# A nanobody against a bacterial YdhG-like protein

The target was a bacterial YdhG-like domain-containing protein.

Target sequence: MNPSQDKIESIDAYISQFPLDIQLILKKLRKVIKEAAPESSEKISYQMPTFVLNGNLVHFAAQKKHIGFYPTPSAIIAFEEALKDYKTSKGAIQFPFDKPIPYELVREIVLFRVAENKLK

Starting nanobody, numbered sequentially along the chain: QVQLQESGGGLVQAGGSLRLSCAASGNIYRILLTGWYRQAPGKEREFVAGILDSGRTFYADSVKGRFTISRDNAKNTVYLQMNSLKPEDTAVYYCAVLAILSESDSSDYLYWGQGTQVTVSS

The two are predicted to dock like this:
Amino acid sequence: MNPSQDKIESIDAYISQFPLDIQLILKKLRKVIKEAAPESSEKISYQMPTFVLNGNLVHFAAQKKHIGFYPTPSAIIAFEEALKDYKTSKGAIQFPFDKPIPYELVREIVLFRVAENKLK
Amino acid sequence: QVQLQESGGGLVQAGGSLRLSCAASGNIYRILLTGWYRQAPGKEREFVAGILDSGRTFYADSVKGRFTISRDNAKNTVYLQMNSLKPEDTAVYYCAVLAILSESDSSDYLYWGQGTQVTVSS
Repeated sequence: MNPSQDKIESIDAYISQFPLDIQLILKKLRKVIKEAAPESSEKISYQMPTFVLNGNLVHFAAQKKHIGFYPTPSAIIAFEEALKDYKTSKGAIQFPFDKPIPYELVREIVLFRVAENKLK
Repeated sequence: QVQLQESGGGLVQAGGSLRLSCAASGNIYRILLTGWYRQAPGKEREFVAGILDSGRTFYADSVKGRFTISRDNAKNTVYLQMNSLKPEDTAVYYCAVLAILSESDSSDYLYWGQGTQVTVSS
């Protein structure tokens, strides 16, 4: 009946399912987000690592060849110039694994999202 | 504790310019982000422009190319230069600051001001 008895329910469990090199990237991404949003809490939502601060803050997921980063459409619009070399959609940014992950840009986007959520 | 003083609002004809200032005072260890937000009557507050501690600036689509945010770190003051103003820019403009207050406390705190009215007549 239920094939998903081993549901991923924490960011630790989510990260553990990947090869070691991807785990290191995901752990650093998690650390960068948490340091930018120290009051945030963590959960799994939409089967993705999710940070919460007065509502959903950001999500991320590891895909086959990239990180999917989900900071909401407002952040993508605000950071359009900084994101010009990345593939984006309305609410998602792709950070390819074959290039350095832009952790400072992630930090900056999270700070924007923290301010946005604290103003609601 | 921390206080924000906005200034520079007023009435201006379409096509004109205004310069808003936001001065922060109080015990602040580090300002992470200063942003300008605006709220027109009957509308939700919306982001206008921001500047990060890194110096990176960012803007809402509706103001790109017309507004410029800048910072004087010695005075803890951020400016919003608003050029080519349009009637749709009419709103109360709020400054908001995300800051760390002490070296021993990494929590980030949001402060915002009382707002300054900008009215752009056609």

All structures and changes in binding came from computation, not measurement.

## CDR2, CDR3 and the target's glutamates

The first candidate had threonine in place of both Ser54 in the nanobody's CDR2 and Ser107 in its CDR3, and the modelled interaction got stronger. Thr54 kept serine's hydrogen bond to target Glu108 and added packing against Glu104 and Glu108. Thr107 settled against target Glu39, which serine had only grazed. Threonine's extra methyl probably improved the fit at one or both sites. This design became the template for further swaps.

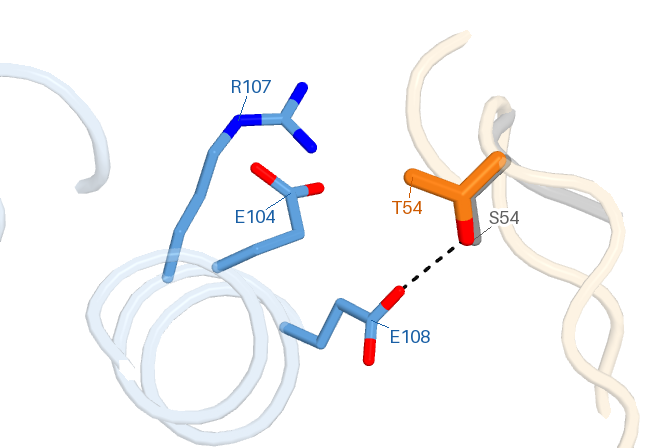
Threonine (orange) in place of binder Ser54 (gray), with target Glu104, Arg107 and Glu108 in blue. These views use one predicted model apiece and draw its polar contacts as dashes; the text follows the consensus of the predictions, so the two can differ.

Proline in place of Ser106 and glutamine in place of Asp108, both in CDR3, were predicted to stabilize the complex. Pro106 rested against Pro38 in a target loop that serine had hardly reached. Gln108 kept aspartate's contact with Pro38 and backbone hydrogen bond to target Lys118, while adding hydrogen bonds to the Ala36 backbone and, through its own backbone, to Glu39. Removing a negative charge near Glu39 may also have helped. Both swaps joined the template.

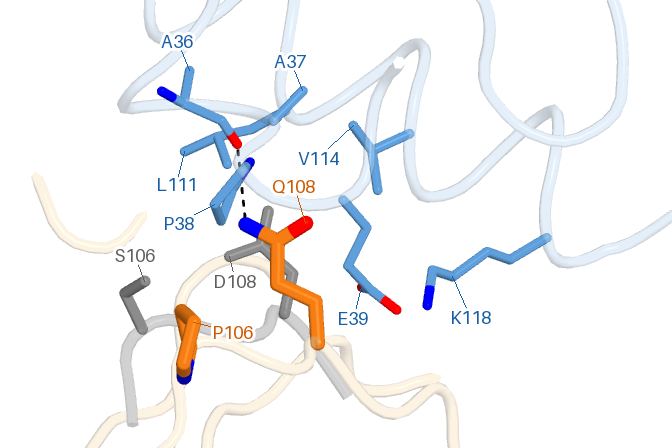
Glutamine in place of binder Asp108 and proline in place of Ser106, with target Ala36, Pro38, Glu39 and Lys118.

## Around the target's Phe79 and Glu108

With tryptophan in place of Leu52 and phenylalanine in place of Tyr59, both in CDR2, the modelled interaction was about the same. Trp52 retained leucine's contacts with target Phe79, Glu108 and Leu111, reached Phe112 and hydrogen-bonded to the Glu108 backbone. Position 59 stayed peripheral. Binder Phe58 gained packing while Leu33 and Thr54 lost some, so gains and losses may have cancelled. The template was kept.

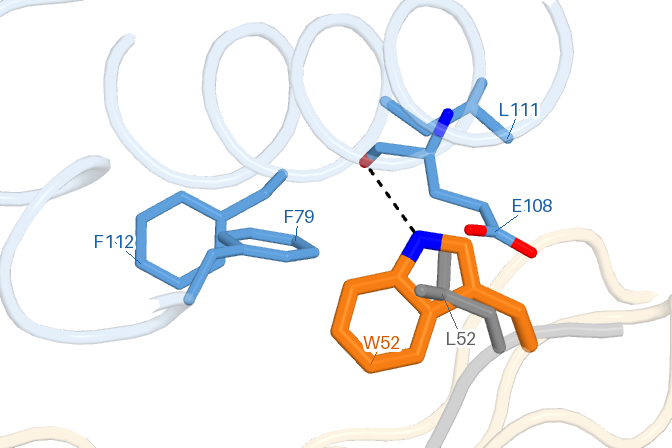
Tryptophan in place of binder Leu52, with target Phe79, Glu108, Leu111 and Phe112.

Another CDR2 candidate put asparagine in place of Thr54 and tyrosine in place of Phe58, with little effect on predicted stability. Asn54 still hydrogen-bonded to target Glu108 and traded packing on Glu104 for a hydrogen bond. Tyr58 lay against target Ala78, Phe79 and Phe112, just as phenylalanine had. The new residues appeared to do much the same work as the old, and neither was adopted.

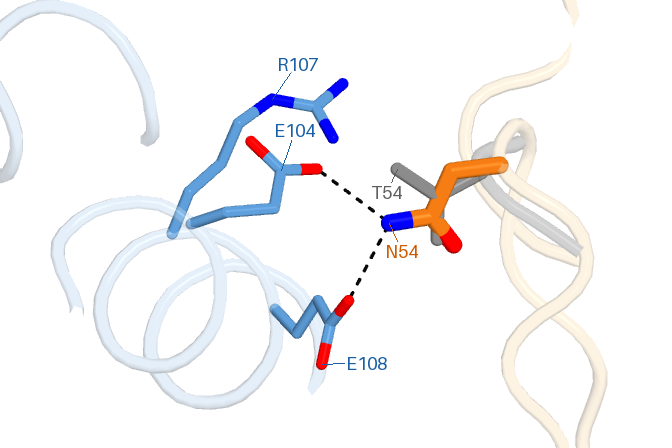
Asparagine in place of binder Thr54, near target Glu104, Arg107 and Glu108.

Phenylalanine in place of CDR2's Leu52, combined with leucine in place of CDR3's Gln108, weakened the modelled interaction and was set aside. Phe52 met the same target residues as leucine. Leu108 held on to target Pro38 and Lys118 but lost the hydrogen bonds to Ala36 and Glu39, and binder Leu33 and Phe47 parted from target Phe112. Leucine's side chain cannot hydrogen-bond, which plausibly cost something, though the ring at 52 could share the blame.

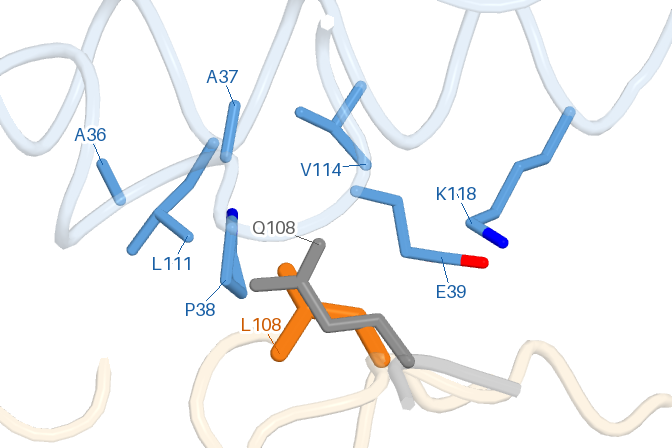
Leucine in place of binder Gln108, with target Ala36, Pro38, Glu39 and Lys118.

Next came serine in place of Arg56 in CDR2 and threonine in place of Leu110 in CDR3, predicted neither to stabilize nor to destabilize the complex. Arginine had stretched across target Phe79, Ala82 and Leu105 and formed a salt bridge with Glu108, whereas serine offered only a hydrogen bond to Glu108. Thr110 preserved the contacts with target Lys118 and Leu119. The salt bridge looked dispensable, unless new packing by binder Leu33 and Ala96 compensated. The template stood.

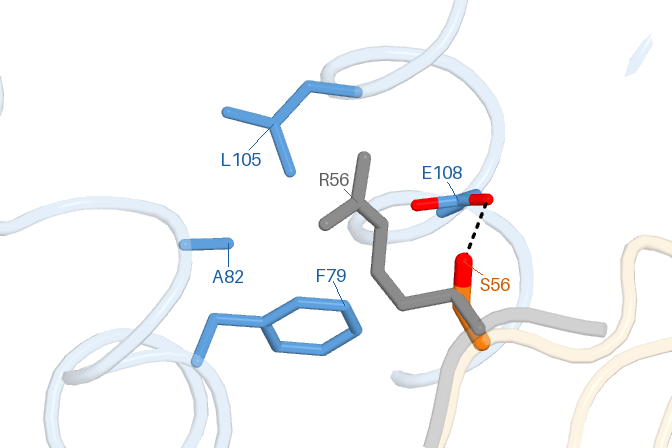
Serine in place of binder Arg56, with target Phe79, Ala82, Leu105 and Glu108.

## The target helix from Arg107 to Leu119

A candidate with glutamate in place of CDR2's Asp53 and tryptophan in place of CDR3's Leu98 made the modelled interaction far weaker and was dropped. Despite keeping the charge, Glu53 lost the salt bridge to target Arg107 and found no lasting partner. Trp98 added target Ala115 to leucine's contact with Val114, but binder Leu33, Leu52 and Thr54 each lost packing. The broken bridge, the bulky indole or both may have disturbed the seating on this helix.

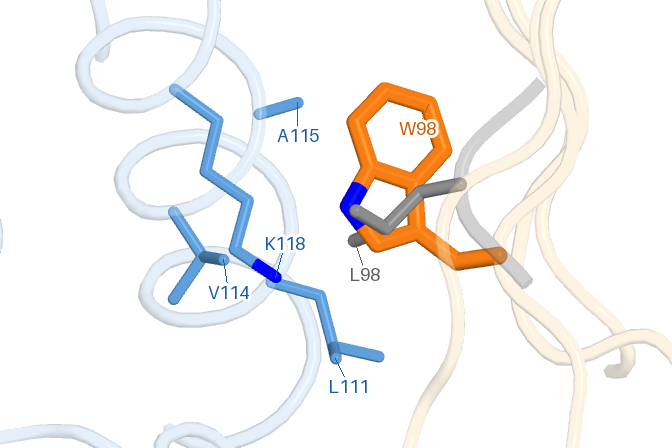
Tryptophan in place of binder Leu98, with target Leu111, Val114, Ala115 and Lys118.

Tryptophan in place of Tyr59 in CDR2 and phenylalanine in place of Leu110 in CDR3 left predicted stability essentially unchanged. Position 59, previously only in glancing contact, formed a main-chain hydrogen bond with target Ala78. Phe110 reached target Ala115 as well as Lys118 and Leu119. These extra contacts brought no evident benefit, and the swaps were not retained.

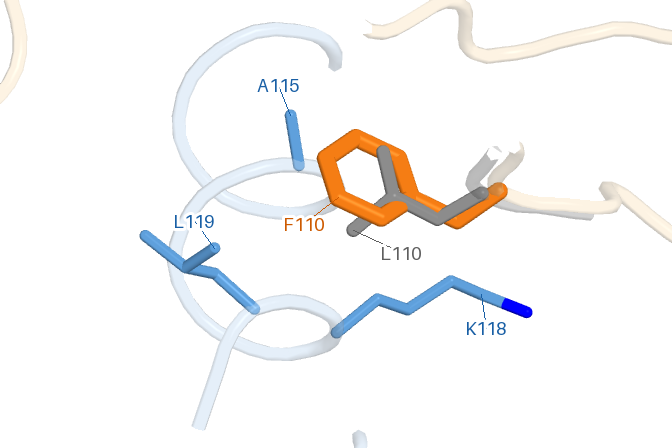
Phenylalanine in place of binder Leu110, beside target Ala115, Lys118 and Leu119.

With phenylalanine in place of CDR1's Leu33 and valine in place of CDR2's Leu52, the modelled interaction held level, so the template stayed. Phe33 remained on target Phe112 while exchanging Leu111 for Ala115. The shorter Val52 kept target Glu108 but gave up Phe79 and Leu111, and framework Trp112 left target Leu119. The contacts did not explain why these losses were tolerated.

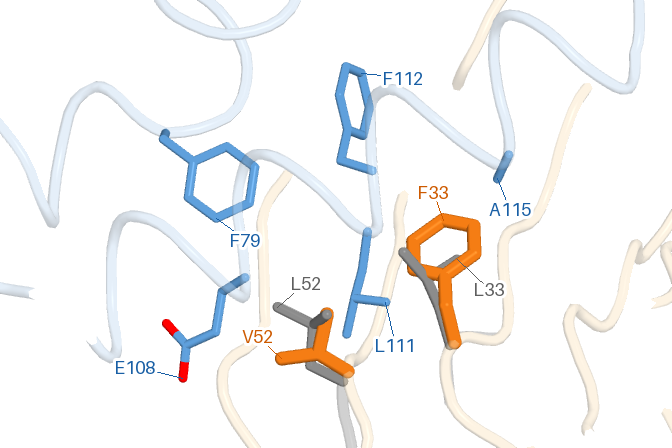
Phenylalanine in place of binder Leu33 and valine in place of Leu52, with target Phe79, Glu108, Leu111, Phe112 and Ala115.

Within CDR2, phenylalanine in place of Leu52 together with asparagine in place of Asp53 was predicted to destabilize the complex. Phe52 again kept leucine's partners, but neutral Asn53 lost the link to target Arg107, and binder Leu32, Leu33 and Thr54 shed packing. Both candidates that broke this salt bridge had fared worse, suggesting that it mattered. So had both with Phe52, however, and the causes could not be separated. Neither swap was kept.

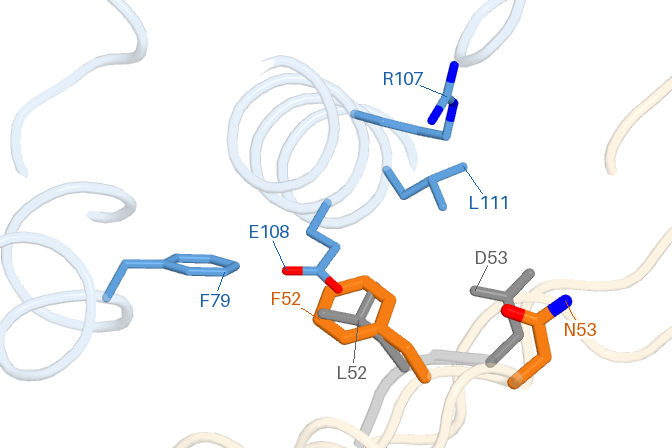
Phenylalanine in place of binder Leu52 and asparagine in place of Asp53, with target Phe79, Arg107, Glu108 and Leu111.

## The target's Phe79 patch and Pro38 loop

Valine in place of Phe58, a lone swap in CDR2, strengthened the modelled interaction and entered the template. Valine stayed against target Ala78 and Phe79 but no longer reached Phe112, which binder Leu33 also left. The gain belonged to this swap, yet no new contact accounted for it. Perhaps an aromatic ring had been a crowded fit beside the target's phenylalanines.

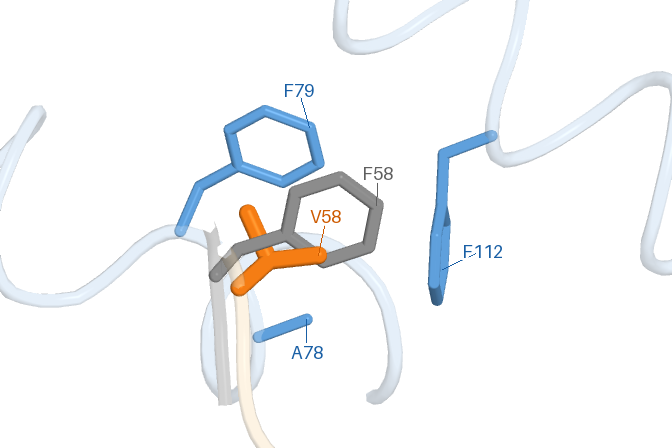
Valine in place of binder Phe58, with target Ala78, Phe79 and Phe112.

On this template, histidine in place of CDR2's Arg56 and tyrosine in place of CDR3's Gln108 gave a weaker modelled interaction. His56 reduced the salt bridge with target Glu108 to a hydrogen bond and lost Ala82. Tyr108 hydrogen-bonded to the target backbone at Glu35 instead of Ala36, and gained packing on Ala36 and Leu111. Since serine had been tolerated at 56, the lost bridge alone seemed a poor explanation, and either ring may have fitted awkwardly. The candidate was discarded.

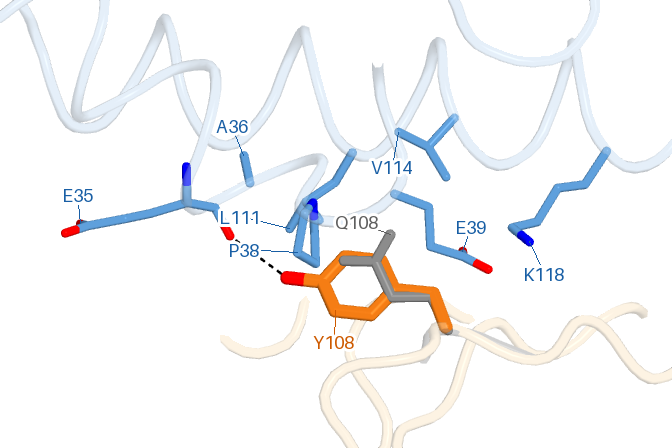
Tyrosine in place of binder Gln108, with target Glu35, Ala36, Pro38 and Leu111.

Leucine in place of the binder's Val58 made no appreciable difference to predicted stability, and valine stayed. Leucine kept target Phe79, let go of Ala78 and regained Phe112. Touching Phe112 was therefore probably not harmful in itself. The position seemed instead to prefer an aliphatic side chain to an aromatic one.

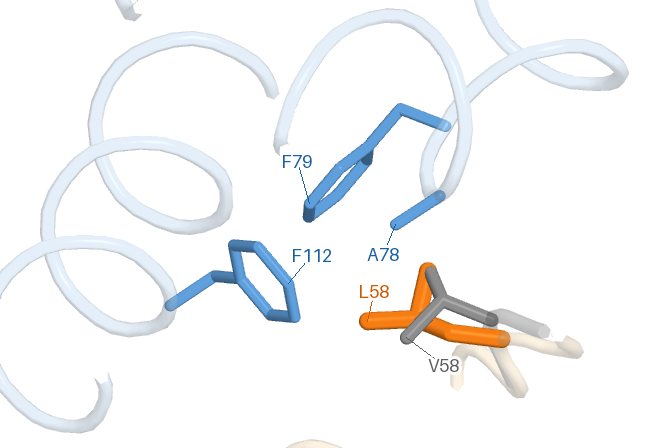
Leucine in place of binder Val58, with target Ala78, Phe79 and Phe112.

In CDR3, threonine in place of Pro106 and glycine in place of Thr107 left the modelled interaction much as it was. Thr106 took over proline's contact with target Pro38, while position 107 only brushed Glu39 before and after. Neither proline's rigidity nor a side chain at 107 appeared essential. The template was unchanged.

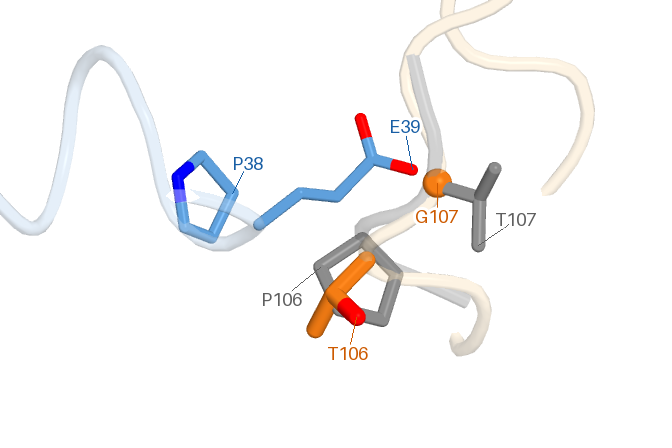
Threonine in place of binder Pro106 and glycine in place of Thr107, beside target Pro38 and Glu39.

## The helix ends and the interface rim

Histidine in place of CDR2's Thr54 and tryptophan in place of CDR3's Leu110 were predicted to destabilize the complex and were not carried forward. His54 hydrogen-bonded to target Glu104 but lost threonine's packing and its hydrogen bond to Glu108, a bond that serine and asparagine had also made. Trp110 kept target Lys118 and Leu119, packed against Ala115 and bonded to its backbone. Losing Glu108 was a plausible cause, although tryptophan's bulk could not be excluded.

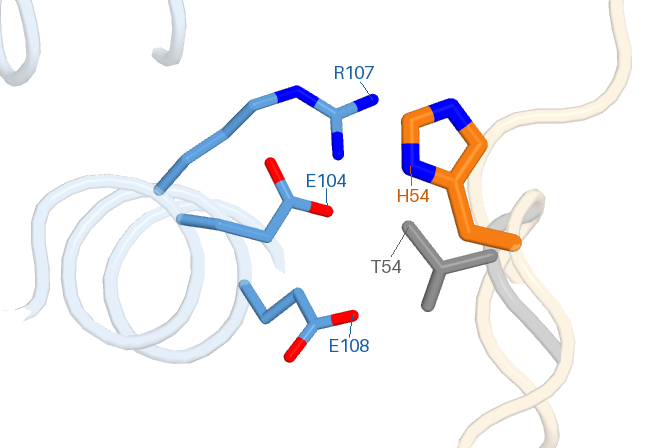
Histidine in place of binder Thr54, with target Glu104, Arg107 and Glu108.

A candidate carrying asparagine in place of CDR1's Leu32 and isoleucine in place of CDR3's Leu110 roughly matched the template in predicted stability and did not replace it. Asn32 still lay against target Leu111, suggesting that this contact did not demand a hydrophobic residue. Ile110 added target Ala115 to leucine's partners, while binder Gln108 slipped off target Pro38.

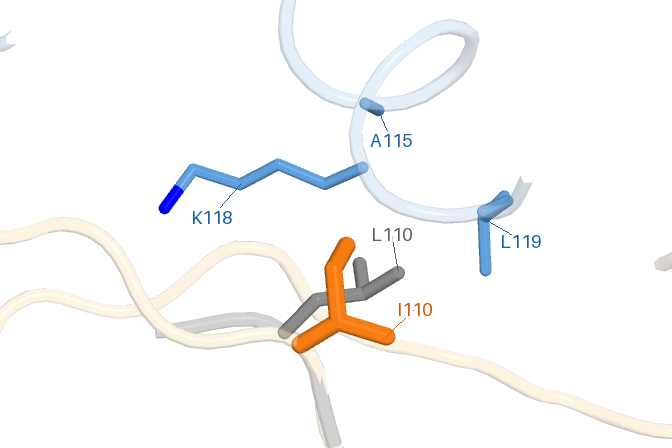
Isoleucine in place of binder Leu110, with target Ala115, Lys118 and Leu119.

With aspartate in place of Tyr59 in CDR2, the modelled interaction got neither stronger nor weaker, and tyrosine remained. Both residues merely skimmed target Ile77 and Ala78, which probably explained why this position accepted aromatic rings and a small acid alike.

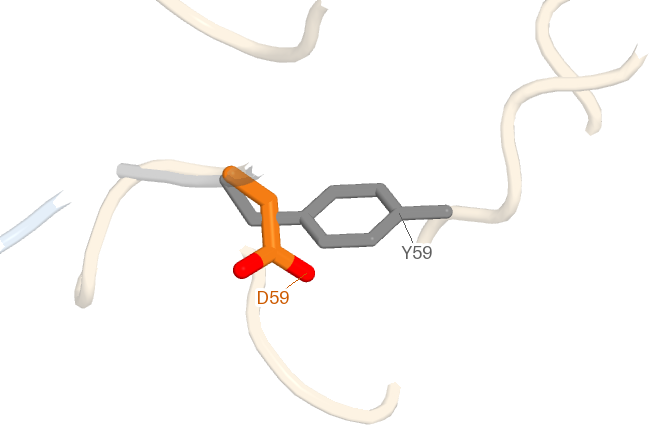
Aspartate in place of binder Tyr59, with no target residue near enough to be drawn.

## What the target asks of a binder

The best design was the template established by valine in place of Phe58, which also carried Thr54, Pro106, Thr107 and Gln108. Its modelled interaction was far stronger than the starting nanobody's, and its interface was predicted with confidence.

Final sequence: QVQLQESGGGLVQAGGSLRLSCAASGNIYRILLTGWYRQAPGKEREFVAGILDTGRTVYADSVKGRFTISRDNAKNTVYLQMNSLKPEDTAVYYCAVLAILSESDPTQYLYWGQGTQVTVSS

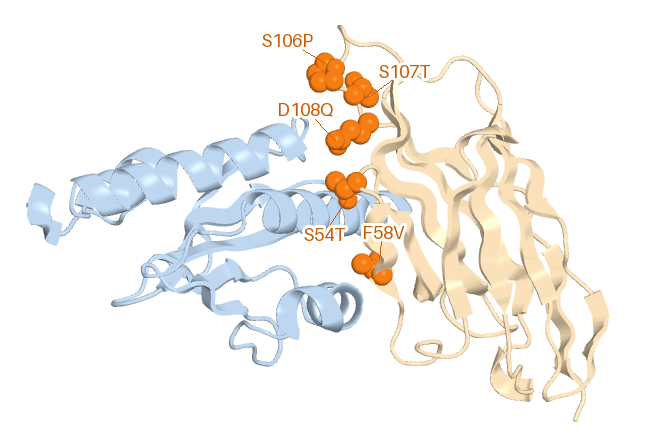
The final complex, with the target in pale blue, the binder in pale orange and the side chains changed from the start as orange spheres.

The predictions favored modest aliphatic side chains over the target's hydrophobic surface: valine or leucine at binder position 58 against Phe79, Leu52 against Leu111, Leu98 against Val114 and Leu110 against Leu119. The untested framework residues Tyr37 and Phe47 covered target Leu119 and Phe112, while Lys64 paired with target Glu80.

Among polar contacts, they favored binder Asp53 opposite target Arg107, a small hydrogen-bond donor at 54 for target Glu108, and glutamine at binder position 108 to engage the target around Ala36 and Glu39. Binder positions 32, 59, 106 and 107 looked permissive.

Added bulk was best avoided, since no candidate that introduced an aromatic residue was predicted to stabilize the complex, even when it gained contacts. Disturbing the Arg107 salt bridge, position 54's bond to Glu108 or the binder's Gln108 always accompanied a weaker modelled interaction. Those lessons rested on paired swaps, and only the preference at 58 was isolated.